Substitutions in a minibinder against an ASCH domain-containing protein

Target, ASCH domain-containing protein: MSKAVLISIRPKWCELIANGTKTVEVRKSRPKLHTPFKCYIYCTQPRYPHEDYIETDYPKPQFYGGGKVIGEFECYDTVHLLRFGGSVSPERYGICLPDWSVVPADEIFDDACLTRDAAEAYLGGREGWAWRISGLRIYDKPRALSTLCRPYECDDCDAKWATDCNACHDKGKIKRPPQSWRYVEVT

Starting binder: MTLEEFFKIRDKAIDELGLSELFDAMWKEEDADSPNRIKLSKKIEKYFIKHGYSKEEFDEAKPYL

The predicted pose of the binder on its target:
Amino acid sequence: MSKAVLISIRPKWCELIANGTKTVEVRKSRPKLHTPFKCYIYCTQPRYPHEDYIETDYPKPQFYGGGKVIGEFECYDTVHLLRFGGSVSPERYGICLPDWSVVPADEIFDDACLTRDAAEAYLGGREGWAWRISGLRIYDKPRALSTLCRPYECDDCDAKWATDCNACHDKGKIKRPPQSWRYVEVT
Amino acid sequence: MTLEEFFKIRDKAIDELGLSELFDAMWKEEDADSPNRIKLSKKIEKYFIKHGYSKEEFDEAKPYL
Repeated sequence: MSKAVLISIRPKWCELIANGTKTVEVRKSRPKLHTPFKCYIYCTQPRYPHEDYIETDYPKPQFYGGGKVIGEFECYDTVHLLRFGGSVSPERYGICLPDWSVVPADEIFDDACLTRDAAEAYLGGREGWAWRISGLRIYDKPRALSTLCRPYECDDCDAKWATDCNACHDKGKIKRPPQSWRYVEVT
Repeated sequence: MTLEEFFKIRDKAIDELGLSELFDAMWKEEDADSPNRIKLSKKIEKYFIKHGYSKEEFDEAKPYL
């Protein structure tokens, strides 16, 4: 059984990923998967028309991505974001290096296209995870959620859905976007 | 709506509805689509709707709840 992640991302950040500017996605958790793992990008539906326009670098396609799966990437590393400081300097986010020293997370936030204030507000002073992006593929045309399926859980088809089970395949199709992210079957 | 506006309203909802323990429980879970996250998002969505925001506004920002 090969699990991947389907991750919901706002249109503006989808555009930054698609044009190579954003190479990190910051989330509150990480999946229980060994890196590298495959991620499918669901672009959320915005409130106003045309806010889901995704512009990539010429000559690559430009499209409206809202409500669609626009591409995929491999997450090759998940970096733990932790709090440090607070004795002689204000407490802030950092990352732990292999030598156990902690350095500021500023480069990670730059790569995520996040200001420090936005990261602080999002994470609320709690620990989080930076998902590093590689192997980006933006589709020529956005795809429907139903091209993806829930992970196979059928012990004699009791677990409902999987791409590898003919009896359950169409019933396992993803019909609603994940709230933040979810496991899906690799296609 | 900006994510900063979303976070302010989220925090108001958590405070007014007494959801601090559920919010903390969501952070301890390793799966983003956990029962506690789903439960929390439904309660906060109702709060958003009650206070004049659309489902579309909530859904657009919901990945960062």

All structures and binding effects here were model predictions, and experiments might show otherwise.

1. Modeling suggested that, with p.Phe7Met, p.Glu57Asp and p.Ala61Phe, the starting binder gained a great deal of affinity. Met7 lay against target Ala121 and Tyr122 as Phe7 had, and Asp57 kept the salt bridge to target Arg47. Whereas Ala61 had no lasting contact, Phe61 reached from the fourth helix to target Arg10. That added packing may have helped, although no substitution was tested alone. All three were carried forward.

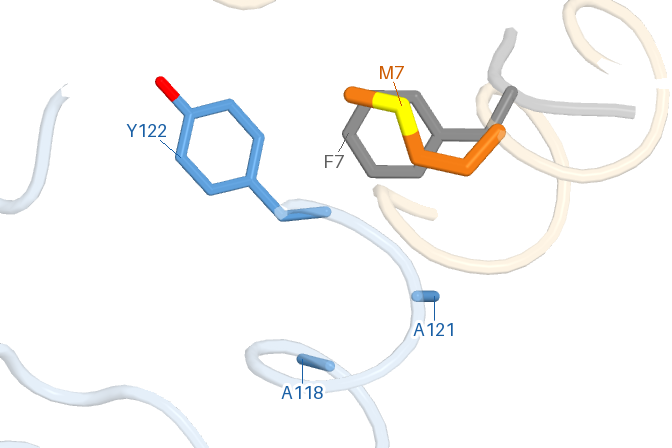
Binder p.Phe7Met beside target Ala118, Ala121 and Tyr122, with the old side chain gray, the new one orange and target residues blue. Each close-up shows one of several predicted models, with close polar atoms joined by dashes; the text goes by what most predictions agree on, which may be fewer bonds.

2. The pair p.Glu4Gly and p.Phe61Asn amounted to a severe downgrade in predicted binding. Binder Glu4 had touched target Asp117 and Ala118, despite sharing the aspartate's charge, and Phe61 had rested on target Arg10. The variant could not be placed reliably. Glycine may have loosened the first helix, and asparagine offered less packing surface than a ring. Neither was kept.

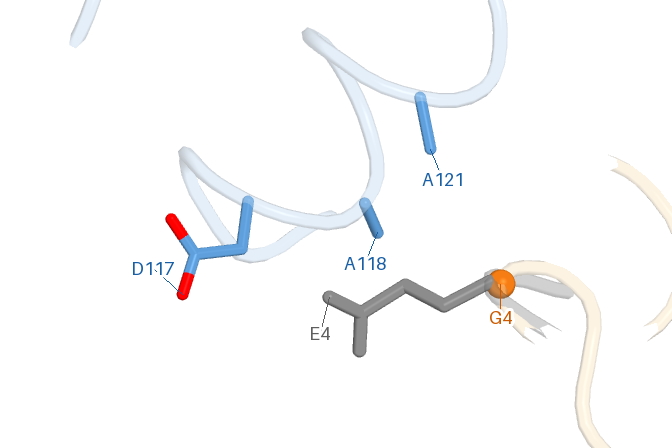
Binder p.Glu4Gly, overlaid on the earlier pose, near target Asp117, Ala118 and Ala121.

3. According to the prediction, the variant with p.Glu30Arg, p.Asp57Thr and p.Lys62Arg bound far worse than the best design so far. Binder Glu30 had contacted target Lys32, Trp181 and Tyr183, Asp57 had paired with target Arg47, and Lys62 had touched target Gln179. No dependable complex emerged, but removing two acids that faced basic residues plausibly spoiled the charge match. The variant was dropped.

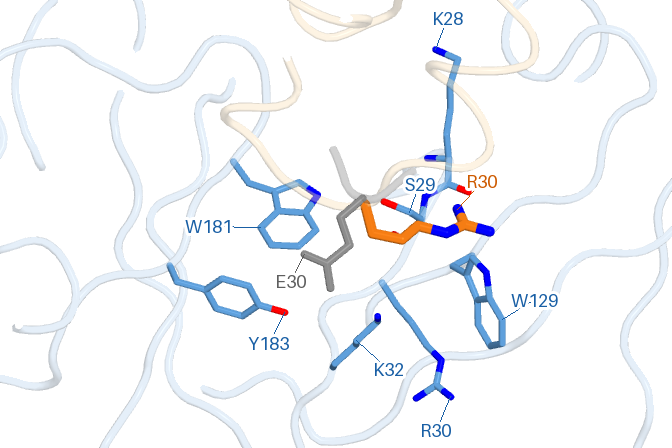
Binder p.Glu30Arg, overlaid on the earlier pose, near target Lys32, Trp181 and Tyr183.

4. With p.Leu3Phe and p.Phe23Tyr, affinity was expected to increase. In the binder's first helix, Leu3 had touched only target Trp13, whereas the larger Phe3 also reached Leu114, Ala118 and Tyr122, a largely hydrophobic patch suited to a ring. In the second helix, Tyr23 exchanged packing against target Arg126 for a hydrogen bond to target Lys28. Binder Arg10 also gained a hydrogen bond to the backbone of target Tyr122. Either substitution could have been responsible, and both were carried forward.

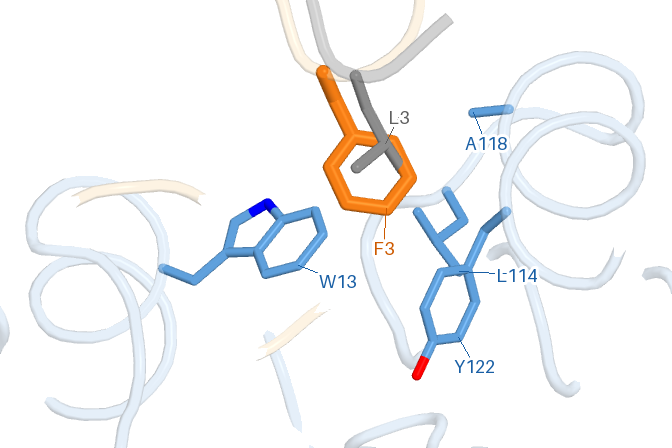
Binder p.Leu3Phe among target Trp13, Leu114, Ala118 and Tyr122.

5. Modeling suggested that, with p.Trp27Pro, p.Glu30Ile and p.Ile38Glu, the binder lost much of its affinity. Binder Trp27 had lain against target Lys28, Leu123 and Arg126, Glu30 had formed a salt bridge with target Lys32, and Ile38 had only grazed target Gln179. The new placement was uncertain. Proline probably disturbed the second helix, and isoleucine could not replace the charge at position 30. None was kept.

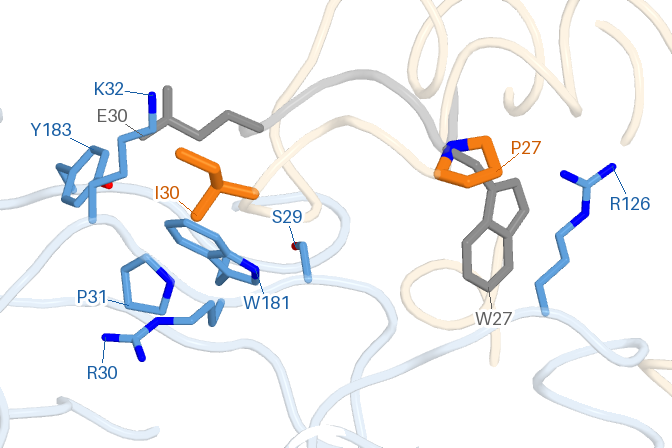
Binder p.Glu30Ile and p.Trp27Pro, overlaid on the earlier pose, near target Lys32, Arg126 and Tyr183.

6. Together, p.Met7Glu, p.Asp57Lys and p.Lys62Glu were a major downgrade to modeled binding, and left no trustworthy pose. Judging from the earlier structure, an acid replaced the methionine packed against target Ala121 and Tyr122, a positive charge replaced the partner of target Arg47, and the charge beside target Gln179 was reversed. Any of these could have contributed, and all were discarded.

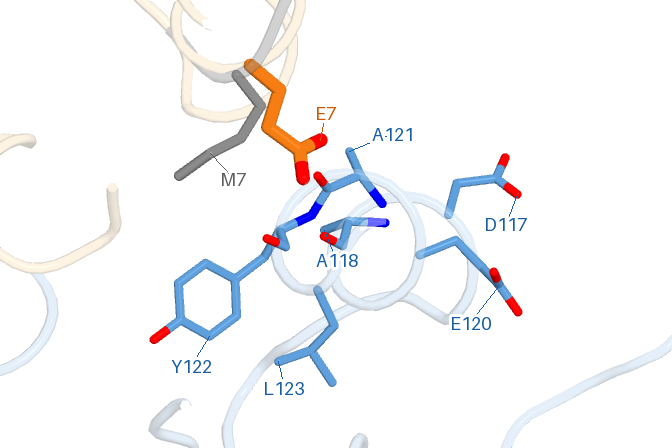
Binder p.Met7Glu, overlaid on the earlier pose, near target Glu120, Ala121 and Tyr122.

7. The variant with p.Trp27Gln, p.Phe61Tyr and p.Tyr64Asp was predicted to bind far worse than the best design so far. Binder Tyr64, in the terminal loop, had nestled among target Arg10, Trp13, Arg27 and Tyr122, hydrogen bonding to target Glu25, Arg27 and the Arg10 backbone. The binder now sat differently: Asp64 hydrogen bonded to target Ser29 and Trp181, Gln27 to target Gln179 and the Pro178 backbone, and Tyr61 had no stable partner. Losing the rings at 27 and 64 may have unseated it. The variant was set aside.

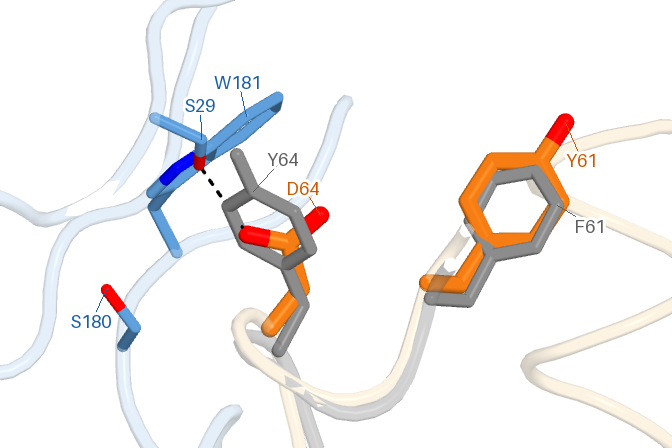
Binder p.Tyr64Asp and p.Phe61Tyr, with the old binder overlaid on the new pose, near target Ser29, Ser180 and Trp181.

8. With p.Met7Ala and p.Arg37Lys, affinity was expected to fall sharply. Binder Ala7 still touched target Ala121 but no longer Tyr122, and Phe3 lost target Trp13, Leu114 and Ala118 while gaining Ala121. In the third helix, Arg37 had rested on target Ser180, whereas Lys37 only brushed target Gln179. Bulk at position 7 may have helped seat the first helix, though its effect was not isolated. Neither substitution was kept.

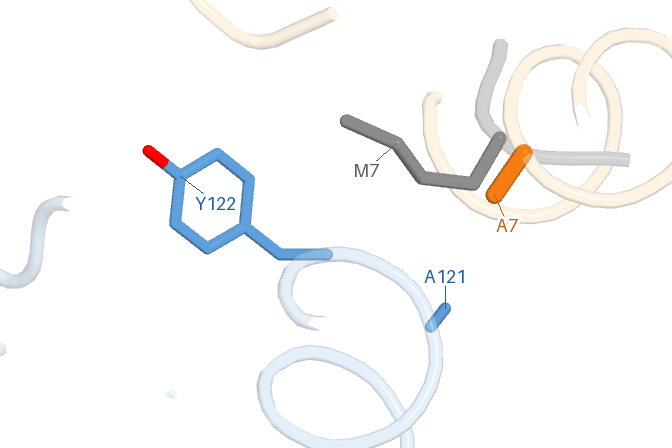
Binder p.Met7Ala beside target Ala121 and Tyr122.

9. Modeling suggested that p.Phe3Trp, p.Ala32Val and p.Glu56Gly cost the binder much of its affinity. Binder Phe3 had occupied the patch around target Trp13, Ala32 had touched target Trp181, and Glu56 had touched target Arg47. Without a credible new complex, crowding at 3 or 32 and a glycine-weakened fourth helix remained only possibilities. The variant was dropped.

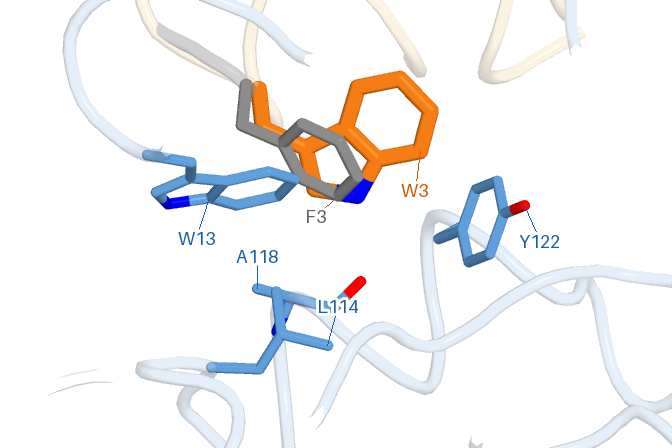
Binder p.Phe3Trp, overlaid on the earlier pose, among target Trp13, Leu114, Ala118 and Tyr122.

10. The combination of p.Asp33Leu, p.Glu56Arg and p.Pro63Met was a steep downgrade to predicted binding. Binder Asp33 had touched target Pro178 and hydrogen bonded to the Gln179 backbone, while Pro63 had fitted against target Ser8 and Thr44. The variant's position was unresolved. Leucine's side chain could not make that bond, Arg56 may have repelled target Arg47, and methionine may have slackened the terminal loop. None was kept.

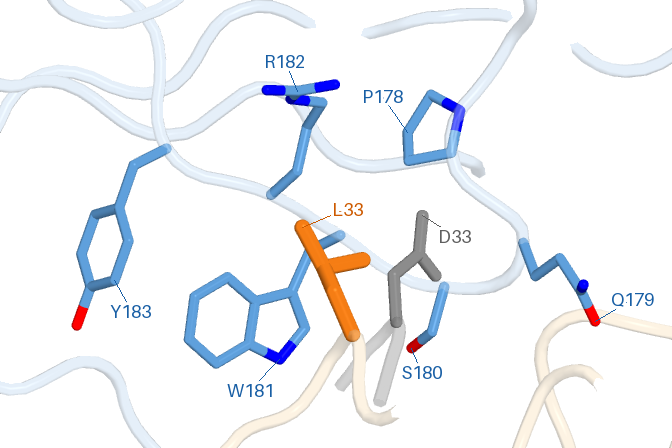
Binder p.Asp33Leu, overlaid on the earlier pose, near target Pro178, Gln179 and Ser180.

11. According to the prediction, the variant with p.Trp27Asp and p.Asp33Ser bound far worse than the best design so far, with no reliable placement. An acid might have seemed suited to target Lys28 and Arg126, but aspartate lacked the broad surface that binder Trp27 had laid against them. Ser33 may also have been too short to reach the target Gln179 backbone. Both were discarded.

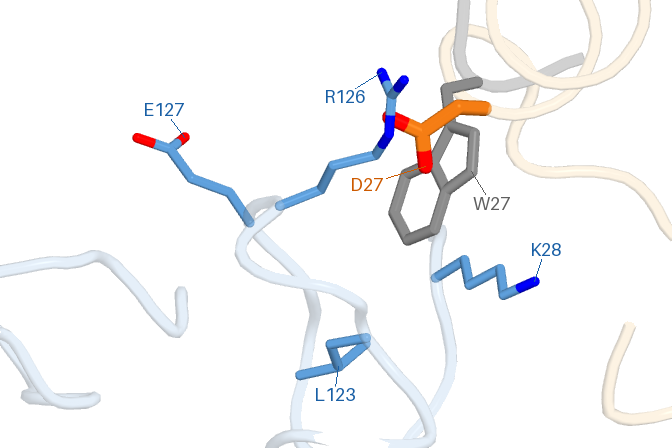
Binder p.Trp27Asp, overlaid on the earlier pose, near target Lys28, Leu123 and Arg126.

12. With p.Trp27Arg, p.Glu60Asp and p.Lys62Leu, affinity was expected to stay about the same. Binder Arg27 lost target Leu123 but still lay along target Lys28 and Arg126, despite their like charges, and hydrogen bonded to the target Glu127 backbone. The salt bridge from position 60 moved from target Arg10 to Arg47, and Leu62 touched target Gln179 as lysine had. Elsewhere, binder Arg37 gained a hydrogen bond to target Gln179, while Tyr64 lost its bond to target Arg27. Gains and losses apparently balanced, and the variant was not adopted.

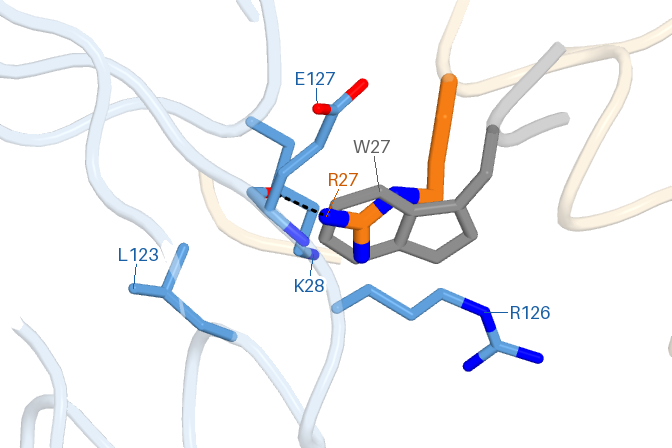
Binder p.Trp27Arg beside target Lys28, Leu123, Arg126 and Glu127.

13. Modeling suggested that, with p.Ala32Leu, p.Arg37Ile and p.Tyr64Arg, the binder lost a great deal of affinity. No convincing pose was found. Arginine at 64 would have brought positive charge to a site lined by target Arg10 and Arg27, where tyrosine had both packed and hydrogen bonded. Binder Leu32 may also have crowded target Trp181, and Ile37 may have missed target Ser180. None was kept.

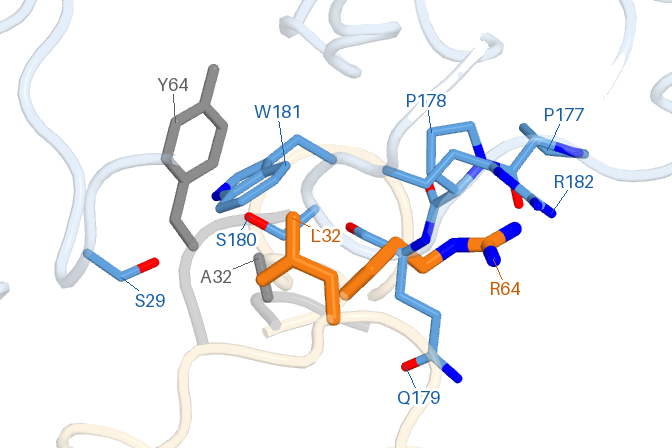
Binder p.Tyr64Arg and p.Ala32Leu, overlaid on the earlier pose, with target Gln179, Ser180 and Trp181.

14. The pair p.Met1Ser and p.Leu65His was a large downgrade to computed binding, and the complex became uncertain. Binder Met1 had made no persistent contact, and Leu65 had hydrogen bonded to target Lys28 only through its own backbone. These contacts did not explain the result. The variant was dropped.

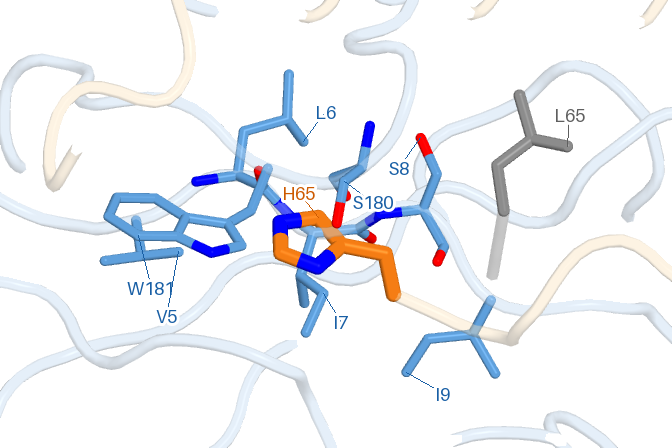
Binder p.Leu65His, overlaid on the earlier pose, near target Ser8, Ser180 and Trp181.

15. According to the prediction, the variant with p.Trp27Tyr and p.Lys62Leu bound better than the best design so far. Binder Tyr27 gave up target Leu123, stayed against target Lys28 and Arg126, and added a hydrogen bond to the target Glu127 backbone. Leu62 kept the contact with target Gln179, to which binder Arg37 now hydrogen bonded. Tyrosine may have offered arginine's contacts from variant 12 without the repulsion, but that variant also differed at position 60, so the credit remained uncertain. Both substitutions were carried forward.

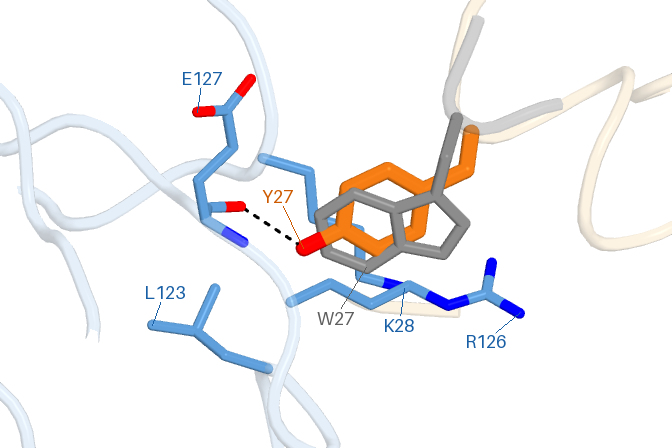
Binder p.Trp27Tyr beside target Lys28, Leu123, Arg126 and Glu127.

16. With p.Glu30Asn and p.Ala32Glu, affinity was expected to drop steeply. In the binder's loop, Glu30 had paired with target Lys32, and Ala32 had sat against target Ser180 and Trp181. The variant could not be positioned with confidence. Neutral asparagine could not form the salt bridge, and glutamate was perhaps too large or polar for alanine's place. Neither was kept.

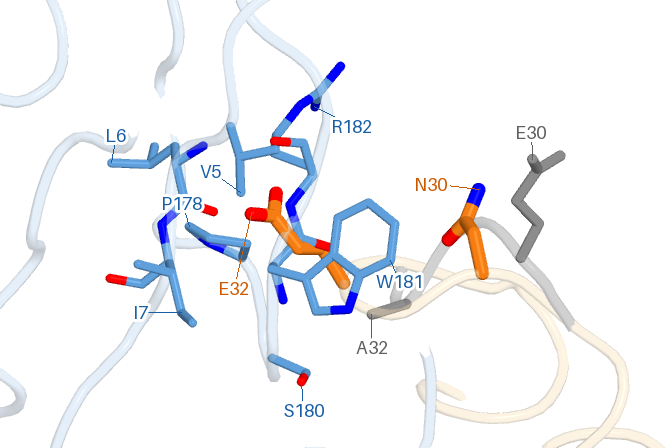
Binder p.Glu30Asn and p.Ala32Glu, overlaid on the earlier pose, near target Pro178, Ser180 and Trp181.

Variant 15 was the best overall and was predicted to bind far better than the starting binder, with a confidently modeled interface. It carried p.Leu3Phe, p.Phe7Met, p.Phe23Tyr, p.Trp27Tyr, p.Glu57Asp, p.Ala61Phe and p.Lys62Leu.

Final binder: MTFEEFMKIRDKAIDELGLSELYDAMYKEEDADSPNRIKLSKKIEKYFIKHGYSKEDFDEFLPYL

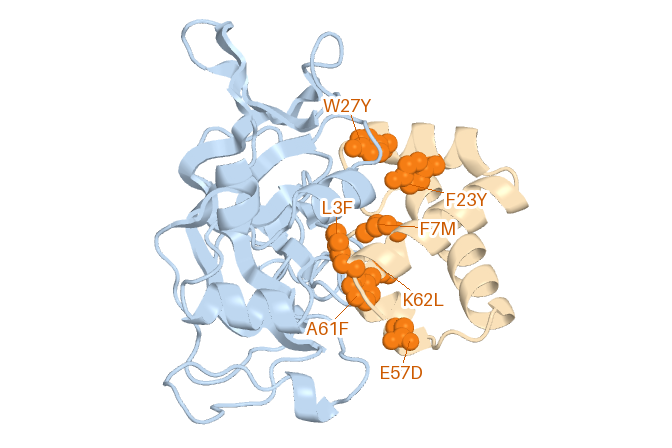
The whole final complex, with the target pale blue, the binder pale orange and side chains that differ from the start as orange spheres.

Because substitutions always came in groups, the preference at each position was an inference. The predictions favored substantial hydrophobic side chains, Phe3 and Met7, against the target patch around Trp13 and Tyr122. They favored aromatic rings against the target's basic side chains: Tyr23 and Tyr27 at target Lys28 and Arg126, Phe61 at target Arg10, and Tyr64 hydrogen bonding to target Glu25 and Arg27. Acids at binder positions 24, 30, 57 and 60 matched target Arg126, Lys32, Arg47 and Arg10, respectively. A small Ala32, hydrogen-bonding Asp33 and Arg37, and Leu62 and Pro63 lined the target stretch from Pro178 to Trp181. The predictions disfavored variants that removed the acids at 30, 33 or 57, shrank or charged position 7, enlarged position 32, replaced Tyr64, altered both chain ends, or put glycine or proline into a helix.